A minibinder for a Pseudonocardia anti-anti-sigma factor

The starting design is a helical minibinder of 93 residues, modelled with its fourth and fifth helices against an anti-anti-sigma factor from Pseudonocardia, or possibly one domain of that protein. All structures here are generated by computer, and the effects on binding are predicted from those models rather than measured.

Target sequence: MLLNEPTVVCTPTRDGRCAILSVGGEVDLATLPRFRRALVPVLDAASVLVVSLDDVGHLSAAGVRFLEEIRAVKEDQGGGLLLQCGEHRPARLVLQALGIPVITELPISLRSGASVTPP

Starting design: SVEERIDSFLKELPEEAPKLSREENVKSISSFFKANGEGDDDFLKLFLKRFLKFVPKLNSKQREILVDLVDRVFGDKDLSDEVRDVYPEVLRQ

Predicted complex (target, then binder):
């Protein structure tokens, strides 16, 4: 296994309308072909995909443009693609610099083990 | 001058970068920063401004590669507001 190779782990949500795609490794111009190969097989896992970038070690502008292309494809199919990235994660800087909308935390309805639990 | 050192570095980079791995290129750029500006926001801002003036001299492939390298080097840094005013334009190249 190559160090920092991009990975994608797909976790469908309980309602079946969404899937969380957890991305790891580094996504840049050099690794983008491998990222595409990891991502393409799971693009149809749900009509709405939430791409979590919390575990990405580095995300380049080229990677962002690729994800925006995928968003456009999903939206053309009647679905969608949301990007999730925590405030202090390595990928946050490029997303903020390019003005890309992101959600900071996964919606409660999409979190594993999430339920109506008192505080 | 610092500008002359930056310009000289940038002039060689498009021809030298394809000869090196991505990690070697990142290390080379980081070493250049350490030797000339080690944590100095004025240096970082100047580097980005000179880079932007240099971009028109690059063909499409060279631009894509060099922007990606600069992106990687600056992606690990805690950038001041002054540097952040210039940095997004580099990413858009």
């Amino acid at each position: 296994m190559l160090l920092n190779e991009p990975t994608v782990v797909c976790t469908p949500t309980r309602d079946g309308r969404c899937a969380i795609l957890s991305v790891g490794g580094e996504v840049d111009l050099a690794t983008l072909p491998r990222f595409r190969r990891a991502l393409v097989p799971v693009l149809d896992a749900a009509s709405v995909l939430v791409v979590s970038l919390d575990d990405v070690g580095h995300l380049s502008a080229a990677g962002v443009r690729f994800l925006e292309e995928i968003r456009a494809v999903k939206e053309d199919q009647g679905g969608g693609l949301l990007l999730q990235c925590g405030e202090h994660r390595p990928a946050r800087l490029v997303l903020q610099a390019l003005g890309i909308p992101v959600i900071t935390e996964l919606p409660i309805s999409l979190r594993s083990g999430a339920s109506v639990t008192p505080p | 001058s610092v500008e002359e050192r930056i310009d000289s570095f940038l002039k060689e980079l498009p021809e030298e970068a394809p000869k090196l791995s991505r990690e070697e290129n990142v290390k080379s750029i980081s070493s250049f920063f350490k030797a000339n500006g080690e944590g100095d926001d004025d240096f970082l801002k100047l580097f980005l401004k000179r880079f932007l003036k240099f971009v028109p001299k690059l063909n499409s492939k060279q631009r894509e590669i060099l922007v990606d390298l600069v992106d990687r080097v600056f992606g690990d840094k805690d950038l001041s507001d002054e540097v952040r005013d210039v940095y997004p334009e580099v990413l858009r190249q």

The binder's fourth helix lies along target loops that carry Glu26, Asp28, Leu29, His58 and Ser60, and its second helix also reaches the target's Asp28. The fifth helix meets a nonpolar, helical patch formed by the target's Leu93, Val94, Ala97 and Leu98. Each mutant is made from, and compared with, the working design, which is the best one so far.

Glu23Ala shortens a side chain in the binder's second helix that has no consistent contact with the target. The edit is predicted to be tolerated, and the working design stays as it is. The mutant cannot be placed on the target with confidence, so its contacts offer no explanation.

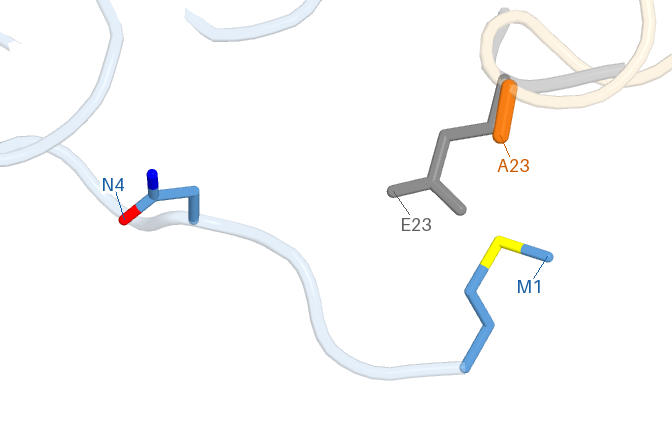
Glu23Ala is shown near the target's Met1 and Asn4, with the old side chain gray, the new one orange and target residues blue. Each close-up shows one of several predicted models, with close polar atoms joined by dashes; the text follows the consensus of the predictions, so the two can differ.

Arg72Ser alters a fourth-helix residue that forms a salt bridge with the target's Glu26 and rests against its His58. A loss is predicted. No reliable pose emerges, but serine is short and uncharged and presumably cannot replace either interaction.

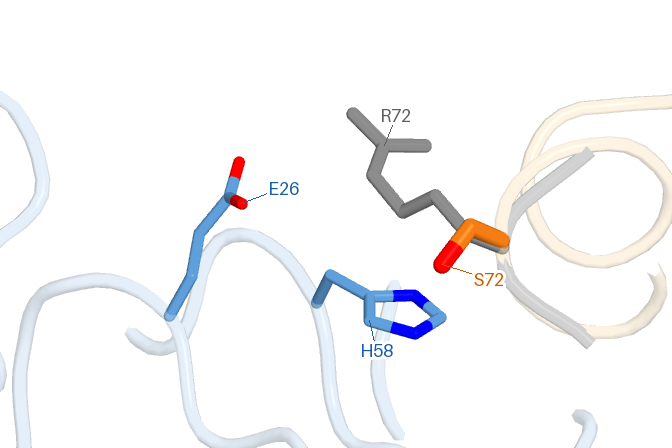
Arg72Ser is laid onto the earlier design's pose beside the target's Glu26 and His58.

Arg72Lys puts a different positive group next to the same target residues, Glu26 and His58. This is predicted to be damaging, and the pose is again uncertain. Charge alone seems insufficient: lysine lacks the reach and the flat, hydrogen-bonding guanidinium group of arginine.

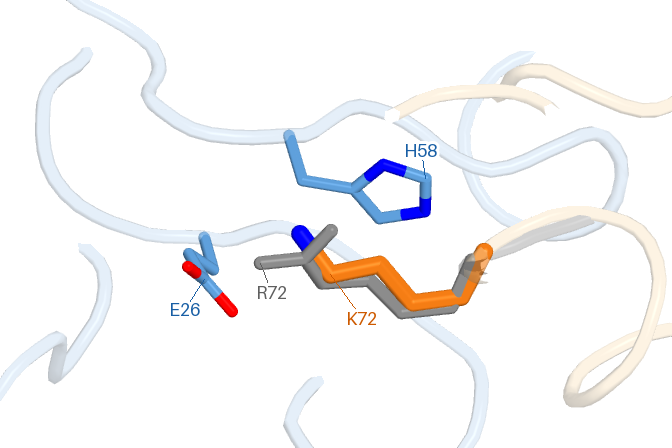
Arg72Lys is laid onto the earlier design's pose, with the target's Glu26 and His58.

Arg72Thr offers the target's Glu26 and His58 a small, branched, polar side chain. The prediction is a loss, with no dependable model of the complex. Like serine and lysine, threonine probably lacks the combination of length, charge and shape that arginine supplies.

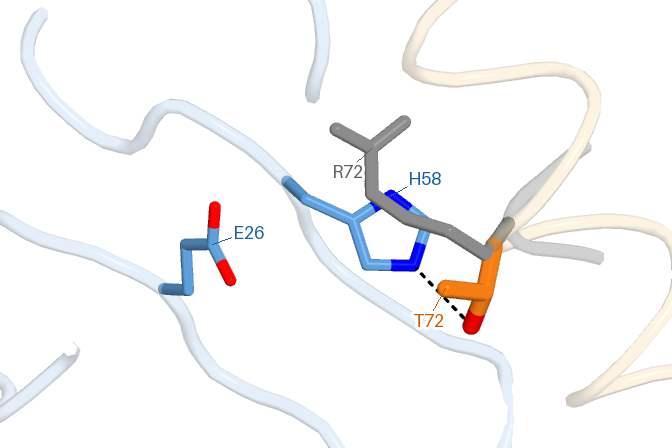
Arg72Thr is shown with the target's Glu26 and His58.

One mutant combines Arg22Glu, Asp71Leu, Leu91Phe and Arg92Lys. Binder Arg22 pairs with the target's Asp28, and binder Asp71 touches the target's Ser60 while hydrogen bonding to the backbone of its Ala61. In the binder's fifth helix, Leu91 sits against the target's Val94 and Leu98, and Arg92 just reaches its Ala97 and Leu98. The set is predicted to be damaging and leaves the pose unsettled. A new acid facing the target's Asp28 and the removal of a polar group at binder position 71 are plausible causes, but no one edit can be blamed.

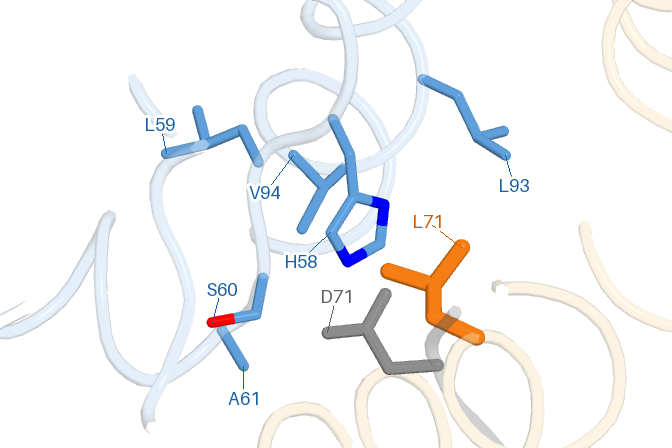
Asp71Leu is shown among the target's His58, Leu59, Ser60, Ala61, Leu93 and Val94.

Asp71Ile changes only the binder residue that meets the target's Ser60 and the backbone of Ala61. Here too a loss is predicted, without a trustworthy pose. Isoleucine's side chain cannot hydrogen bond, so it would probably cover polar target groups without giving them a partner.

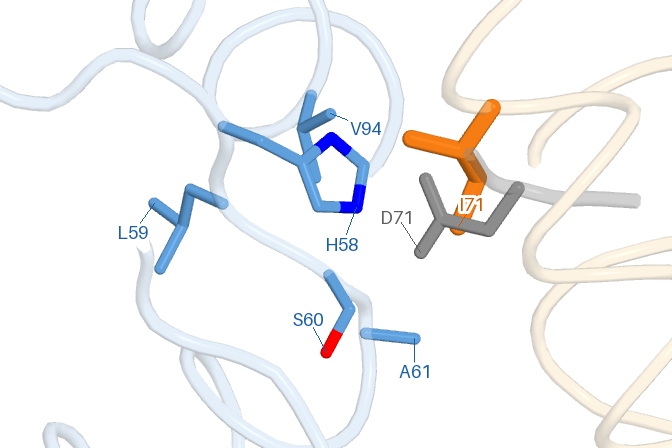
Asp71Ile is shown near the target's His58, Leu59, Ser60, Ala61 and Val94.

Glu64Pro replaces a fourth-helix residue that leans on the target's Leu29. It is predicted to be tolerated, with no clear gain, and is not kept. The proline only grazes that leucine, while the backbone of binder Leu91 picks up a hydrogen bond to the target's Arg65. The glutamate's contact appears dispensable.

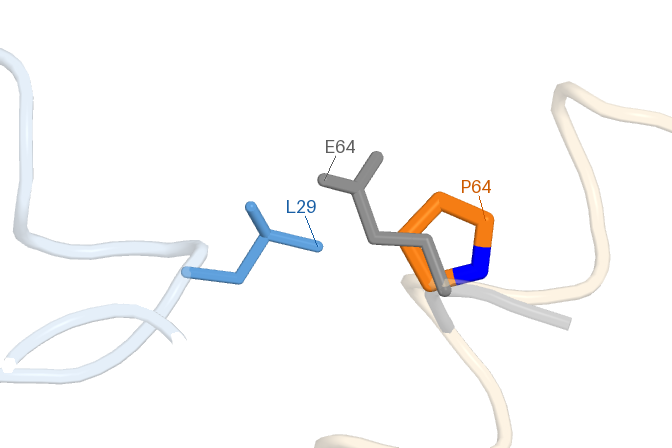
Glu64Pro is shown beside the target's Leu29.

Tyr87Val removes the fifth-helix ring that lies against the target's Leu93. The edit is predicted to be damaging. Although the resulting pose is unreliable, a reasonable inference is that valine is too short to cover the leucine as a broad aromatic ring does.

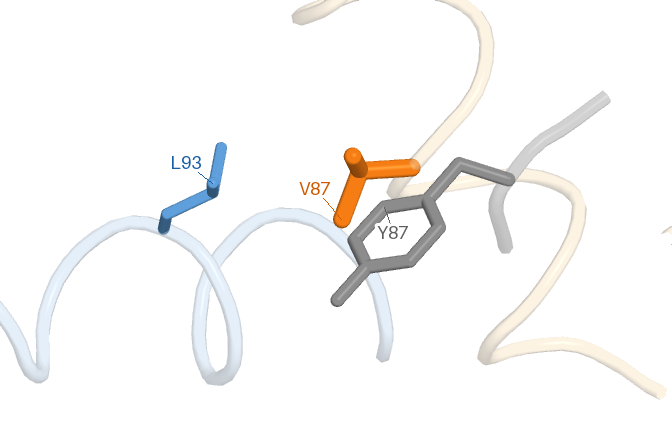
Tyr87Val is shown beside the target's Leu93.

Lys77Met removes a charge from a binder loop that only brushes the target's Leu93. A predicted loss follows, and the mutant finds no convincing placement. So marginal a contact does not explain the result.

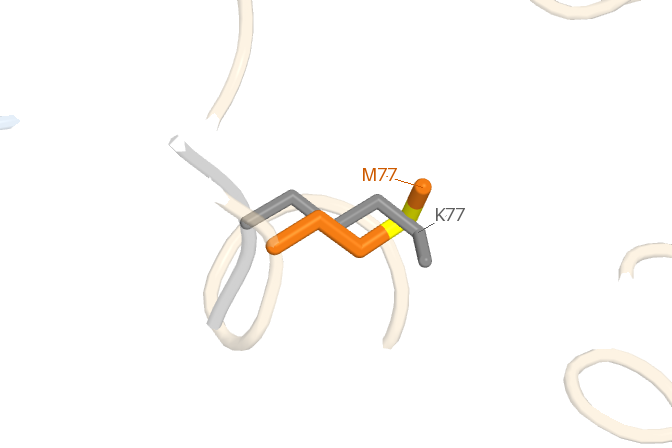
Lys77Met is laid onto the earlier design's pose, with no target residue close enough to be drawn.

Asp71Gln puts a longer, neutral amide at the binder position that contacts the target's Ser60 and Ala61. The predicted gain is large, and this mutant becomes the working design. The glutamine lies against the target's His58 and Ser60 and hydrogen bonds to the backbone of both Leu59 and Ala61. Its neighbour, binder Arg72, adds a salt bridge to the target's Asp28. An amide can donate as well as accept hydrogen bonds, which probably suits this exposed backbone better than a carboxylate or a hydrocarbon does. Shedding a negative charge near acidic target loops may also help.

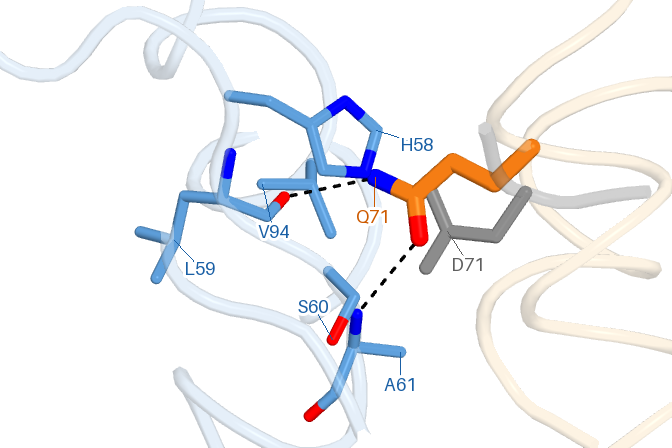
Asp71Gln is shown with the target's His58, Leu59, Ser60, Ala61 and Val94.

Pro88Phe enlarges a fifth-helix residue that touches the target's Ala97. It is predicted to be advantageous and is carried forward. The ring spreads across the target's Leu93, Gln96 and Ala97, probably burying nonpolar surface that proline leaves open. Removing a proline may also steady the helix.

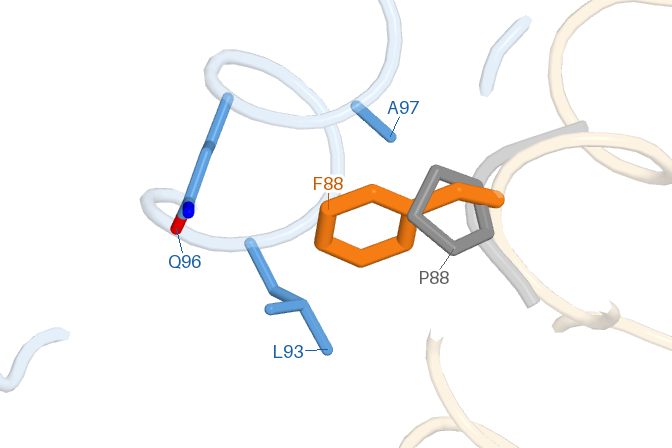
Pro88Phe is shown against the target's Leu93, Gln96 and Ala97.

Arg72Lys is made again in this new setting, where the binder's arginine bridges the target's Glu26 and Asp28 and rests on its His58. The predicted loss is large. Lysine keeps the contacts with Glu26 and His58 but gives up Asp28, suggesting that its compact ammonium group cannot span the acids as a guanidinium can.

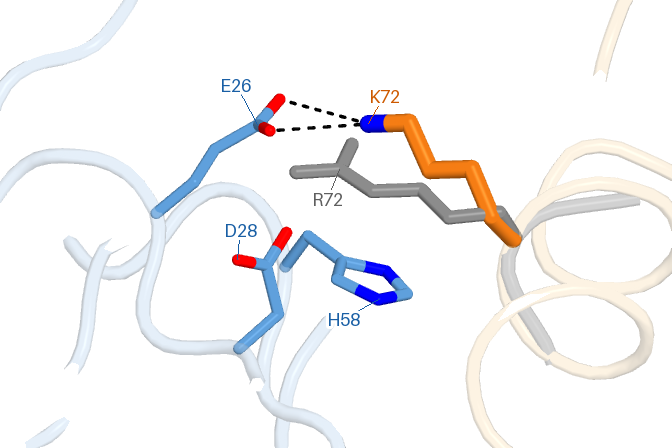
Arg72Lys is shown with the target's Glu26, Asp28 and His58.

Arg22Tyr, Pro56Ala, Glu64Ile and Ile65Thr are made together. In the working design, binder Arg22 forms a salt bridge with the target's Asp28, while Pro56 in the binder's third helix has no lasting contact. Binder Glu64 and Ile65 both touch the target's Leu29, and the glutamate now also pairs with the target's Arg65. The combination is predicted to be advantageous, and all four edits enter the working design.

The new tyrosine covers the target's Asp28 and Ala30, and the alanine still makes no regular contact. The threonine stays against the target's Leu29, which the new isoleucine only skims. Binder Asp68 and Arg72 now nestle against the target's Asp28, the close opposition of like charges between the aspartates disappears, and the backbone of binder Arg92 hydrogen bonds to the target's Arg65. A better fit around this loop may outweigh the lost salt bridges, but the credit cannot be assigned to any single edit.

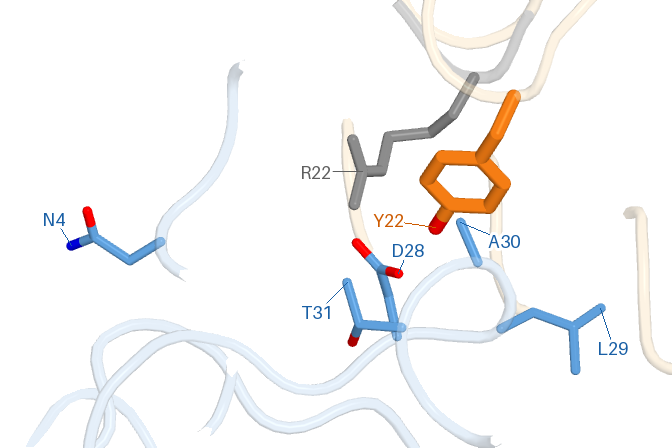
Arg22Tyr is shown with the target's Asn4, Asp28, Leu29, Ala30 and Thr31.

Leu91Tyr alters a binder residue whose side chain now sits against the target's Val94 and Ala97, and whose backbone hydrogen bonds to the target's Arg65. It is predicted to be severely damaging, and no credible pose remains. An aromatic ring may be too bulky for this spot. That would fit the earlier mutant with phenylalanine here, although it carries other edits too.

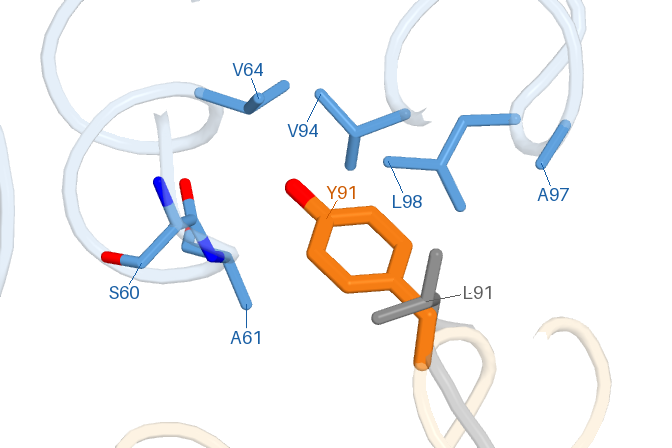
Leu91Tyr is shown among the target's Ser60, Ala61, Val64, Val94, Ala97 and Leu98.

Glu23Phe returns to the binder's second helix, where the glutamate now lightly touches the target's Leu2. The prediction is essentially unchanged, so the edit is not kept. The ring settles against the target's Met1, but a contact with the very end of a chain, which is often mobile, probably adds little.

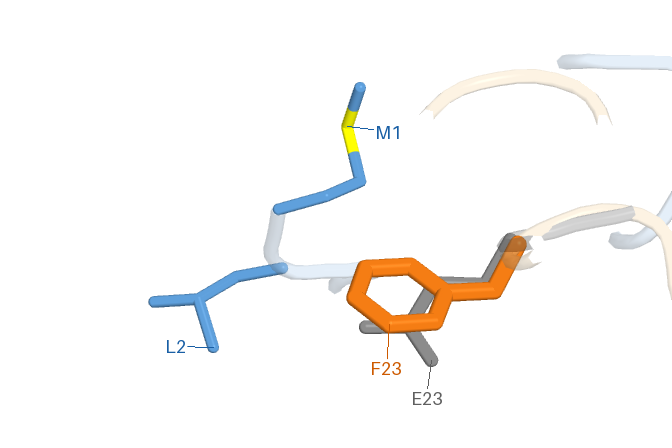
Glu23Phe is shown near the target's Met1 and Leu2.

Asp68Leu replaces a fourth-helix residue that fits against the target's Asp28 and Leu29 and hydrogen bonds to both the Leu29 backbone and Ser60. A large loss is predicted, and the pose becomes doubtful. Leucine is similar in shape but cannot make those bonds, which likely tie the binder to both target loops at once.

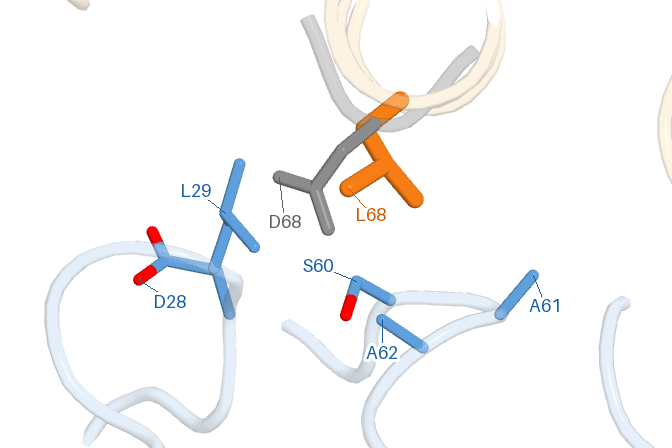
Asp68Leu is shown with the target's Asp28, Leu29, Ser60, Ala61 and Ala62.

Glu23Gln neutralizes the binder side chain that grazes the target's Leu2. It is predicted to be tolerated and is not adopted. Glutamine holds no persistent contact, and with alanine and phenylalanine also making little difference, the position appears peripheral.

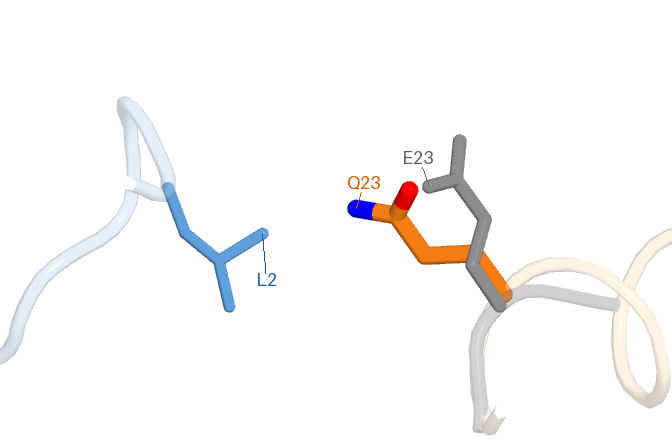
Glu23Gln is shown near the target's Leu2.

Arg84Glu reverses the charge of a fifth-helix residue in faint contact with the target's Leu93 and Gln96. The edit is predicted to be strongly damaging. The binder takes a different pose, in which the glutamate hydrogen bonds to the target's Thr13, touches its Leu110 and lies close to the like charge of its Asp15. The arginine's slight contacts do not account for such a shift, though it may support the binder's own structure or charge balance.

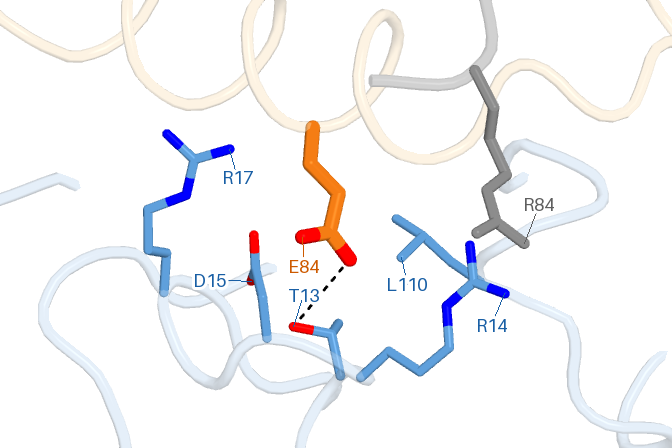
Arg84Glu is shown with the old binder laid onto the new pose, near the target's Thr13, Arg14, Asp15, Arg17 and Leu110.

The best design overall carries Asp71Gln, Pro88Phe and the jointly introduced Arg22Tyr, Pro56Ala, Glu64Ile and Ile65Thr. It shows a large predicted gain over the start, and its interface is modelled with confidence.

Final design: SVEERIDSFLKELPEEAPKLSYEENVKSISSFFKANGEGDDDFLKLFLKRFLKFVAKLNSKQRITLVDLVQRVFGDKDLSDEVRDVYFEVLRQ

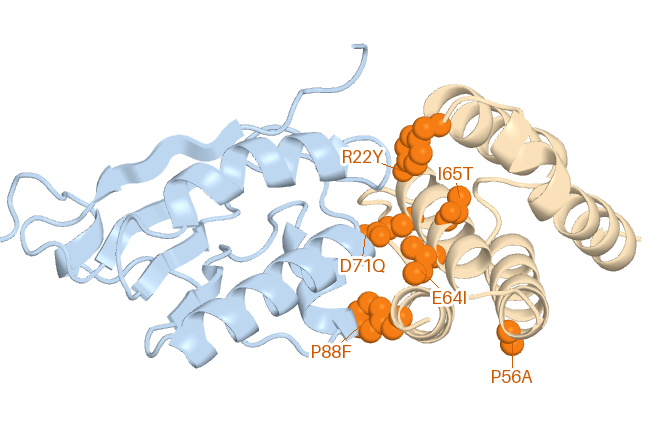
The whole final complex is shown with the target pale blue, the binder pale orange and the side chains that differ from the start as orange spheres.

Against this target's loops, the predictions favor closely matched polar side chains on the binder's fourth helix. Position 68 suits an aspartate that bonds to the target's Leu29 backbone and Ser60. Position 71 suits a glutamine that engages the backbone of the target's Leu59 and Ala61, and position 72 an arginine that spans its Glu26 and Asp28. Against the target's helical patch from Leu93 to Leu98, they favor aromatic rings at binder positions 87 and 88 and a leucine at 91. Tyrosine at binder position 22 and threonine at 65 are supported only as part of a group, while positions 23 and 64 appear permissive.

The predictions disfavor hydrocarbon side chains at binder positions 68 and 71, lysine or small residues at 72, a short side chain at 87 and a bulky ring at 91. They also argue for leaving binder Lys77 and Arg84 in place, even though these hardly touch the target.